# Reading a nanobody interface on a DUF4325 protein

The surface this nanobody covers runs from the target's N-terminal tail, across neighbouring β-strands, to the helices that flank them. It belongs to a DUF4325 domain-containing protein from Gammaproteobacteria.

Target sequence: MNSHKTIPVTTEFHPRPKGRYAKDAPGCEKSSGEVFRKQCLVPALREFDSVLVDLTGYNRYGRSFLDEAFGGLISREHFTKAELDKKLTVKHDDVESFISIINERIISAEENRLKE

Starting nanobody: QVQLQESGGGLVQPGGSLRLSCAASGLTIRDFRMGWFRQAPGKEREFVAMISRSGRSTDYADSVKGRFTISRDNGKNTVYLQMDSLKPEDTAVYYCAAKGGVSTKYRDLDTYWSWGQGTQVTVSS

Structure prediction before any mutation:
Amino acid sequence: MNSHKTIPVTTEFHPRPKGRYAKDAPGCEKSSGEVFRKQCLVPALREFDSVLVDLTGYNRYGRSFLDEAFGGLISREHFTKAELDKKLTVKHDDVESFISIINERIISAEENRLKE
Amino acid sequence: QVQLQESGGGLVQPGGSLRLSCAASGLTIRDFRMGWFRQAPGKEREFVAMISRSGRSTDYADSVKGRFTISRDNGKNTVYLQMDSLKPEDTAVYYCAAKGGVSTKYRDLDTYWSWGQGTQVTVSS
């Protein structure tokens, strides 16, 4: 049997995620990609065999938020793309381009990991 | 706990048909790409078919193209494999699996995080 967790971002993390780093602006200590990665993504990925991140409910995610949250899994937390290809699933019922951005950021972070 | 349960296997004559079902519990399959794999005695588990989350995109191993059809009913939380024109070479245990990741590599076993226990298909005269 396999363990699974779903993270509904707008209800479990923040209704309007914004920013790259906690100190980018007032409010980013609760809303940013860095904070989402550290508080939600990493603990879930370490505890569960599968994690589904549901971005549905908010349509204005910035590239910096997505890059820091998901690309940062590799660049900051040292996951590999192979691990994420198995464990991490992302969806948005209304905006498919967010998944494309996340995939691009993960690929870019993996390429950098393999060079460094 | 996530469980994938295959059913519909059995003994069938060459040229016959079977329909496999994969019912999921503890998981909403609508959110995942799903695959079928098979393993014949003494062989490695091999890719059979994949279906996208919406069901709009599918792919098949060359050995089953034109004979097998993967489908899904997200409302019933179930994936199907329709197997027609069965051959003795199709004899195997068939496994349903859920795919993780954002990667397009769906033929590799390593990208599937949940597996059923399998259902035996035997094609013999």

All structures and outcomes here are computed, so they are plausible predictions that no experiment has checked. Residues are numbered sequentially along each chain, without an antibody scheme. Every mutation is in the binder, and each trial is compared with the parent sequence, the best design up to that point.

## The strand face and its border

In the starting binder, Asp31 of CDR1 and Trp113 of CDR3 both face the target's strands. What happens with D31N and W113A together?

Prediction: The modelled interface deteriorates sharply, and no reliable pose emerges. Binder Asp31 had rested against target Leu52 and formed a salt bridge with Lys91, while binder Trp113 covered target His4 and Ser50. A charge and a large ring disappear at once, so the blame cannot be divided.

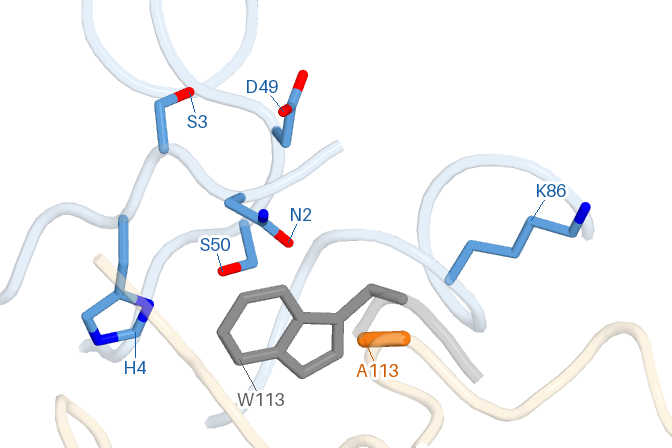
W113A near target Asn2, His4 and Ser50, with the old side chain in gray, the new one in orange and target residues in blue. In every panel, a dashed line is a polar contact in that particular model; a bond that most other predictions lack is treated as absent in the text.

Binder Lys99, in CDR3, only grazes target Asp85 and Thr89. What does reversing its charge with K99E do?

Prediction: The variant comes out behind. The glutamate finds no lasting partner on the target. An acid may be less welcome than a base near target Asp85, although such faint contacts explain little.

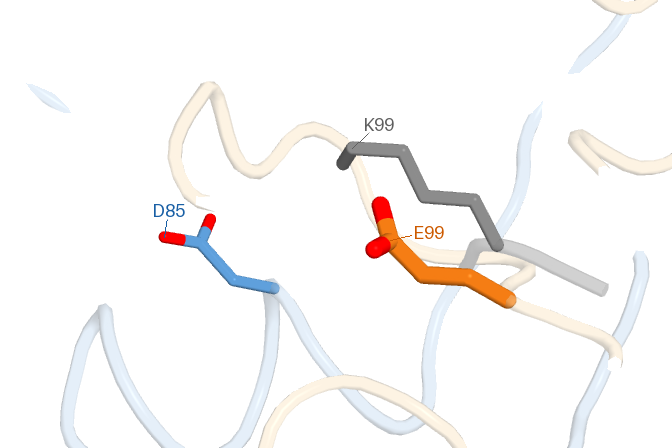
K99E beside target Asp85.

Further along CDR3, binder Val102 sits where a target strand meets a helix. How does V102F fare?

Prediction: The mutation is predicted to be helpful, and it enters the parent sequence. Valine touched target Val90 and Asn103; phenylalanine keeps both and also reaches Leu88, Ile99, Ile102 and Ile106. The ring probably fills this hydrophobic groove more completely. Elsewhere, binder Arg30 is no longer close to the like charge of target Lys91, and binder Gly101 gives up a backbone hydrogen bond with target Asp85.

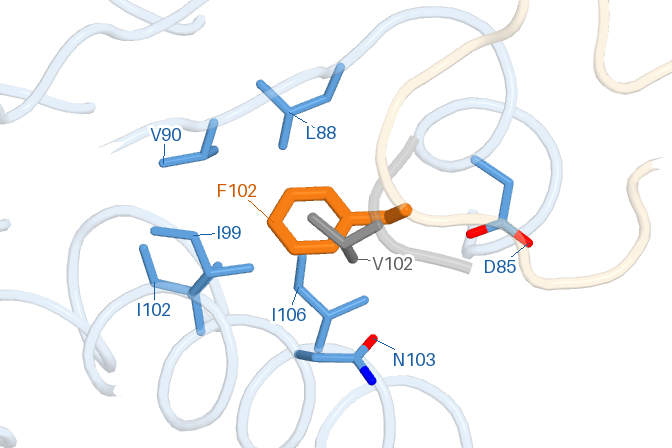
V102F among target Leu88, Val90, Ile99, Ile102, Asn103 and Ile106.

## Around target His4 and Val90

Binder Leu27, in CDR1, leans on target His4. What follows from L27H?

Prediction: Predicted affinity decreases steeply, and the nanobody can no longer be placed with confidence. A flat, polar imidazole may be a poor substitute for an aliphatic side chain against target His4, but there is no dependable structure to confirm this.

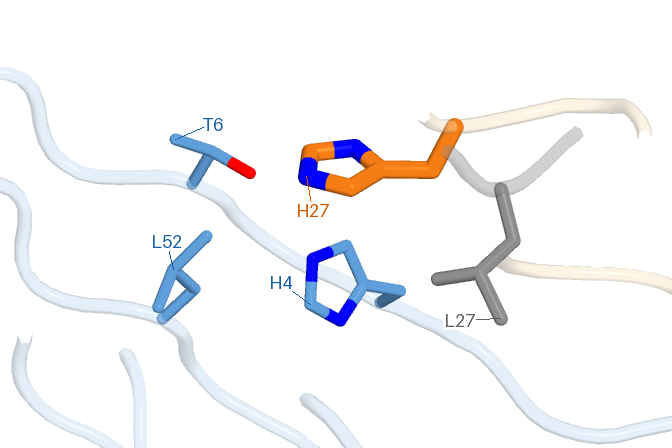
L27H with target His4, Thr6 and Leu52.

What about L27I at the same position, combined with G101N in CDR3?

Prediction: The modelled interface improves greatly, and both mutations are carried forward. Isoleucine lies against target His4, as leucine did. Binder Gly101 had used its backbone to hydrogen-bond with target Leu88 and Thr89, whereas asparagine bonds to the backbone of target Val90. An amide is well suited to pairing with a strand's exposed backbone. Binder Arg53 also gains a salt bridge with target Glu96, and the backbone of binder Trp113 a hydrogen bond to target Asn2. This trial alone cannot apportion the credit.

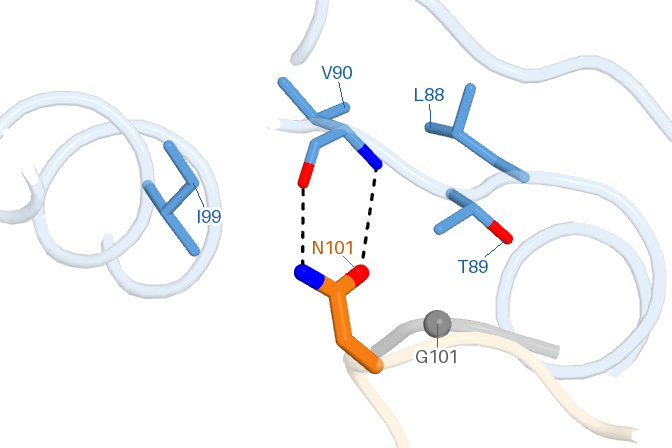
G101N alongside target Leu88, Thr89, Val90 and Ile99.

## The helices and the adjoining strand

Binder Tyr112, in CDR3, makes only glancing contact with target Lys86. What is the effect of Y112K?

Prediction: The mutation is predicted to be very harmful, leaving no trustworthy pose. The new lysine may be repelled by target Lys86, or the tyrosine may support the shape of CDR3. Its slight contact with the target does not account for so large a loss.

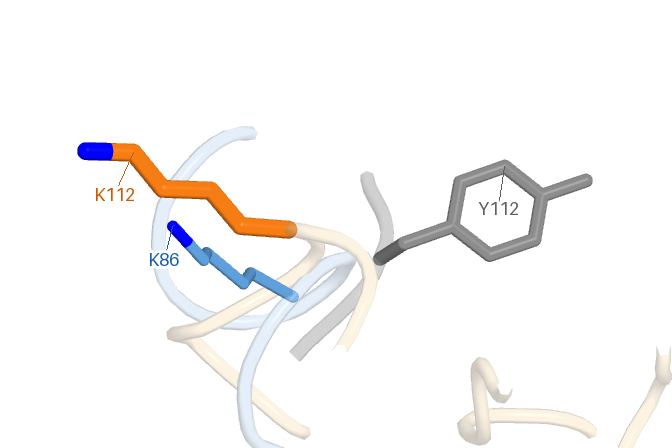
Y112K near target Lys86, with the variant laid onto the earlier design's pose.

Binder Ser103 rests against Asp85 on a target helix. Where does S103G lead?

Prediction: Predicted affinity increases, and glycine joins the parent sequence. It only brushes target Lys81 and Asp85, but the neighbouring binder Phe102 now meets Asp85. Removing the side chain may provide the room or backbone freedom for that ring to settle.

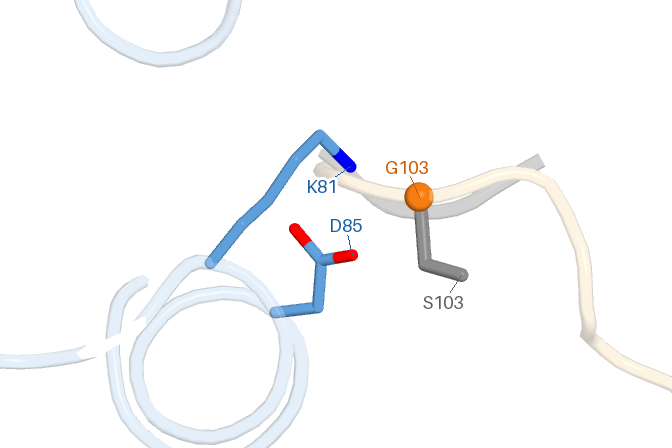
S103G next to target Lys81 and Asp85.

Suppose F32S shrinks a side chain in CDR1 while N101W enlarges one in CDR3. What then?

Prediction: The pair comes out far behind, with no convincing placement on the target. Binder Phe32 had lain across target His4 and Thr89, and binder Asn101 had bonded to the backbone of target Val90. Serine offers little packing surface and tryptophan lacks the compact amide, so either mutation, or both, could be responsible.

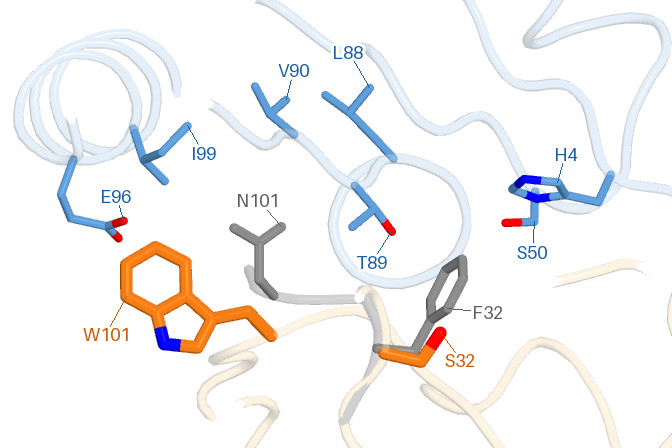
N101W and F32S with target His4, Thr89, Val90 and Ile99, the variant laid onto the earlier design's pose.

Within CDR3, F102Y adds a hydroxyl and T111V replaces one with a methyl. How does that combination do?

Prediction: Predicted affinity decreases by a wide margin. Tyrosine retains most of the groove contacts and even hydrogen-bonds to the backbone of target Ile99, though it loses Asp85. Binder Val111 skims target Asp85 and Lys86 just as threonine did, and binder Ser114 loses its hydrogen bond to target Asn2. Burying a hydroxyl may cost more than its new bond repays, but T111V cannot be cleared.

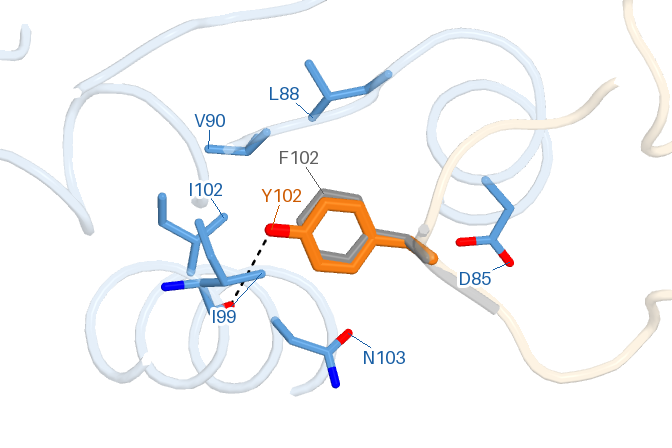
F102Y among target Asp85, Leu88, Val90, Ile99, Ile102 and Asn103.

Back at binder position 103, what does G103R bring?

Prediction: The modelled interface deteriorates badly. Where glycine hardly met the helix, arginine puts a positive charge near target Lys81. Binder Phe102 loses target Asp85, and binder Arg53 loses a hydrogen bond that it makes to the backbone of target Val90 in the parent sequence. Both bulk and repulsion are plausible causes.

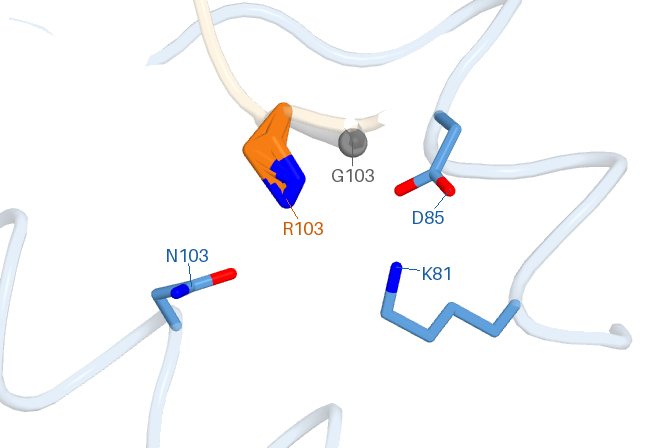
G103R with target Lys81, Asp85 and Asn103.

## The N-terminal tail and the strands

At opposite ends of CDR3, binder Lys99 lies near target Asp85 and binder Ser114 meets target Asn2. What comes of K99A with S114L?

Prediction: Together they are predicted to be harmful. Alanine loses the lysine's faint contact, and leucine still touches target Asn2 but has no hydroxyl to bond with it. The backbone hydrogen bond between binder Val2 and target Asn2 also goes, as does the contact of binder Phe102 with target Asp85, although binder Asn101 gains contact with target Thr89. A looser hold on the tail may contribute, but neither mutation is tested alone.

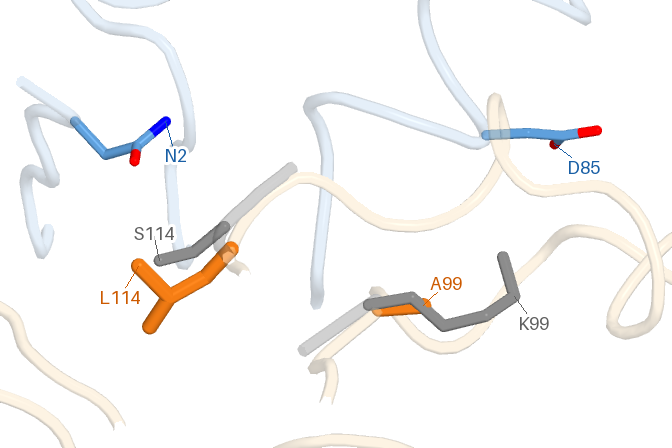
S114L and K99A with target Asn2 and Asp85.

How does the strand carrying target Val90 take to N101Y?

Prediction: Tyrosine comes out behind asparagine. It lies against target Thr89 and Ile99 and bonds to Thr89 through its own backbone, but the bond to Val90 is gone. Binder Phe102 trades target Ile99 for Ile106, binder Phe32 leaves target Thr89, and binder Ser114 loses its bond to target Asn2. The added packing seems not to make up for the lost bonds and shifted neighbours.

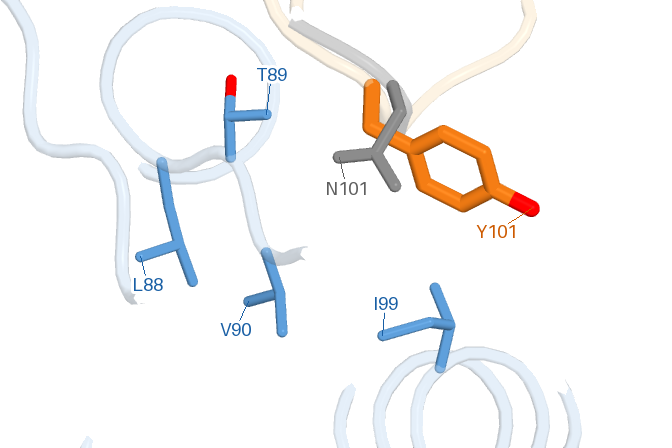
N101Y alongside target Leu88, Thr89, Val90 and Ile99.

Now make CDR1 more polar with G26D and F32H. What is the result?

Prediction: There is a large decrease in predicted affinity. Binder Gly26 had grazed target His4, and the aspartate holds no stable contact. At binder position 32, firm packing against target His4 and Thr89 gives way to light contact with those residues and Ser50. Binder Trp113 gains a hydrogen bond to target Ser50 but loses the one to Asn2. Weaker packing on the strands is a reasonable explanation, though the new charge may share the blame.

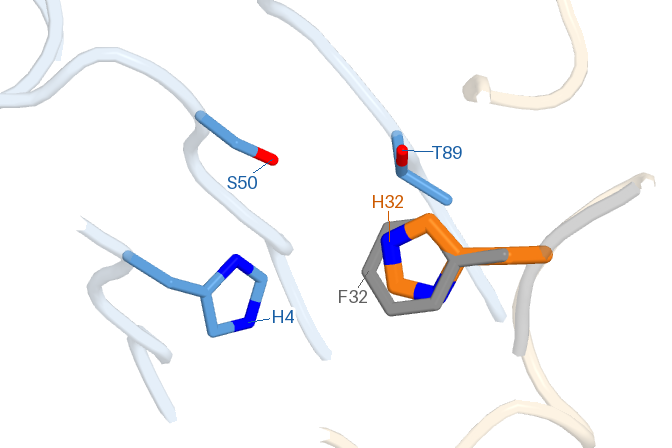
F32H with target His4, Ser50 and Thr89.

## From the Lys81 helix across the sheet

Leucine offers binder position 103 a side chain without a charge. How does G103L compare with the parent sequence?

Prediction: It comes out far behind. Leucine only brushes target Lys81, while binder Phe102 loses target Asp85 and Ile99, and binder Arg53 loses its bond to target Val90. Arginine caused similar losses, and even serine trails glycine, so size or backbone freedom probably matters more here than charge.

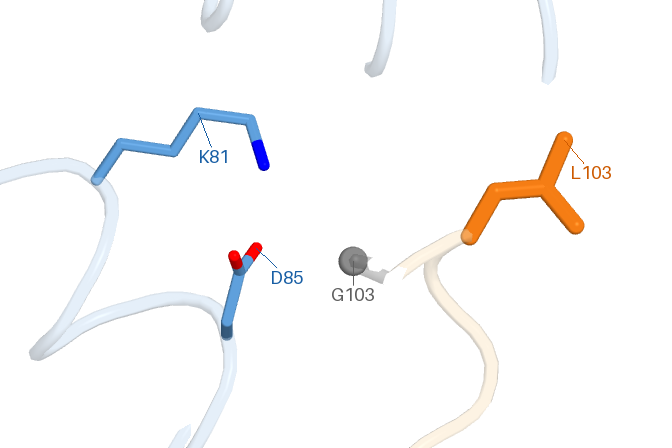
G103L next to target Lys81 and Asp85.

What happens when W113Q exchanges a ring in CDR3 for a flexible amide?

Prediction: The modelled interface deteriorates. Tryptophan covered target Asn2, His4 and Ser50. Glutamine keeps Ser50 but turns toward target Lys86 and Lys87, hydrogen-bonding to the Lys86 backbone and to Thr89. Binder Phe32 loses target His4, and binder Asp31 comes near the like charge of target Asp93. The new polar bonds apparently do not replace broad aromatic packing around His4.

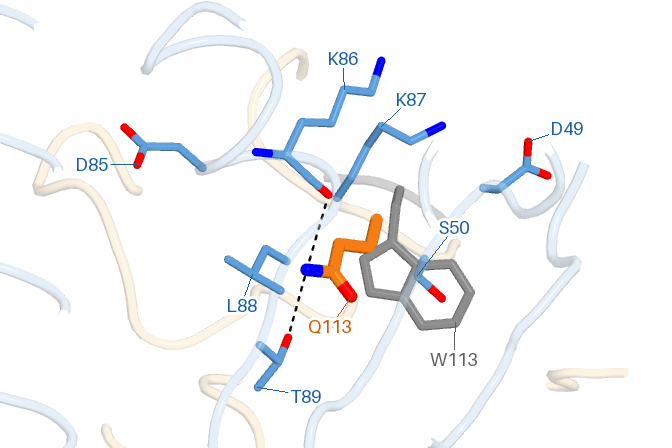
W113Q with target Ser50, Lys86, Lys87 and Thr89.

In CDR1, I27L restores the starting leucine and D31N removes a charge. How do they fare together?

Prediction: Predicted affinity decreases. Leucine still meets target His4, and asparagine still meets Leu52, but the packing and salt bridge with Lys91 vanish. Binder Trp113 and Ser114 also lose their hydrogen bonds to target Asn2. The salt bridge is a natural suspect, yet D31N has only appeared alongside another mutation.

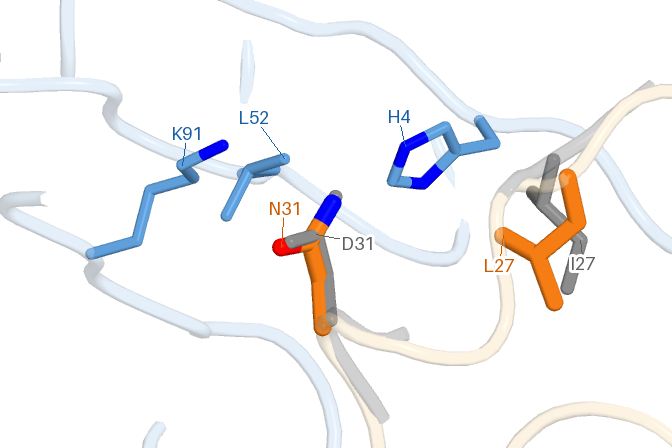
D31N and I27L with target His4, Leu52 and Lys91.

And if N101G restores the starting glycine while binder Ile27 stays?

Prediction: The reversal is predicted to be harmful. Glycine resumes its backbone bonds with target Leu88 and Thr89, but neither binder position 101 nor Arg53 now bonds to target Val90, and binder Phe32 loses target Thr89. This isolates a benefit of asparagine in the present parent sequence, probably from its hold on the strand. The contribution of L27I remains unresolved.

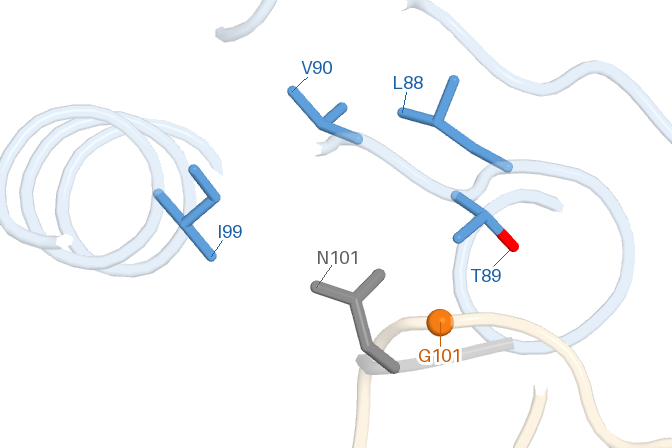
N101G alongside target Leu88, Thr89, Val90 and Ile99.

## The whole interface

The best design overall carries L27I, G101N, V102F and S103G. It comes out far ahead of the starting nanobody in the prediction, and its interface is modelled with confidence.

Final sequence: QVQLQESGGGLVQPGGSLRLSCAASGITIRDFRMGWFRQAPGKEREFVAMISRSGRSTDYADSVKGRFTISRDNGKNTVYLQMDSLKPEDTAVYYCAAKGNFGTKYRDLDTYWSWGQGTQVTVSS

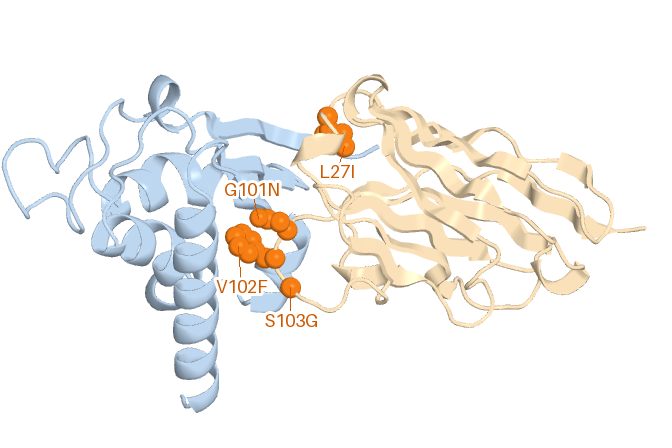
The final complex, with the target in pale blue, the binder in pale orange and the side chains that differ from the start as orange spheres.

What, then, does this target want from a binder? In CDR3, the predictions favor a compact amide at position 101 to bond with the backbone of target Val90, a nonpolar aromatic ring at 102 for the groove lined by target Leu88, Val90, Ile99 and Ile102, and glycine at 103.

Around target His4, they favor an aliphatic side chain at binder position 27 and tryptophan at 113. Evidence from paired mutations, which is less certain, also supports keeping binder Phe32 on the strands, Asp31 opposite target Lys91, and the hydroxyl of binder Ser114 beside target Asn2.

The predictions argue against bulk at binder position 103, large rings at 101, histidine at 27, glutamate at 99, lysine at 112 and, more tentatively, a hydroxyl on the ring at 102. They also discourage trading away established packing for extra hydrogen bonds, or assuming that a residue with little target contact is free to change.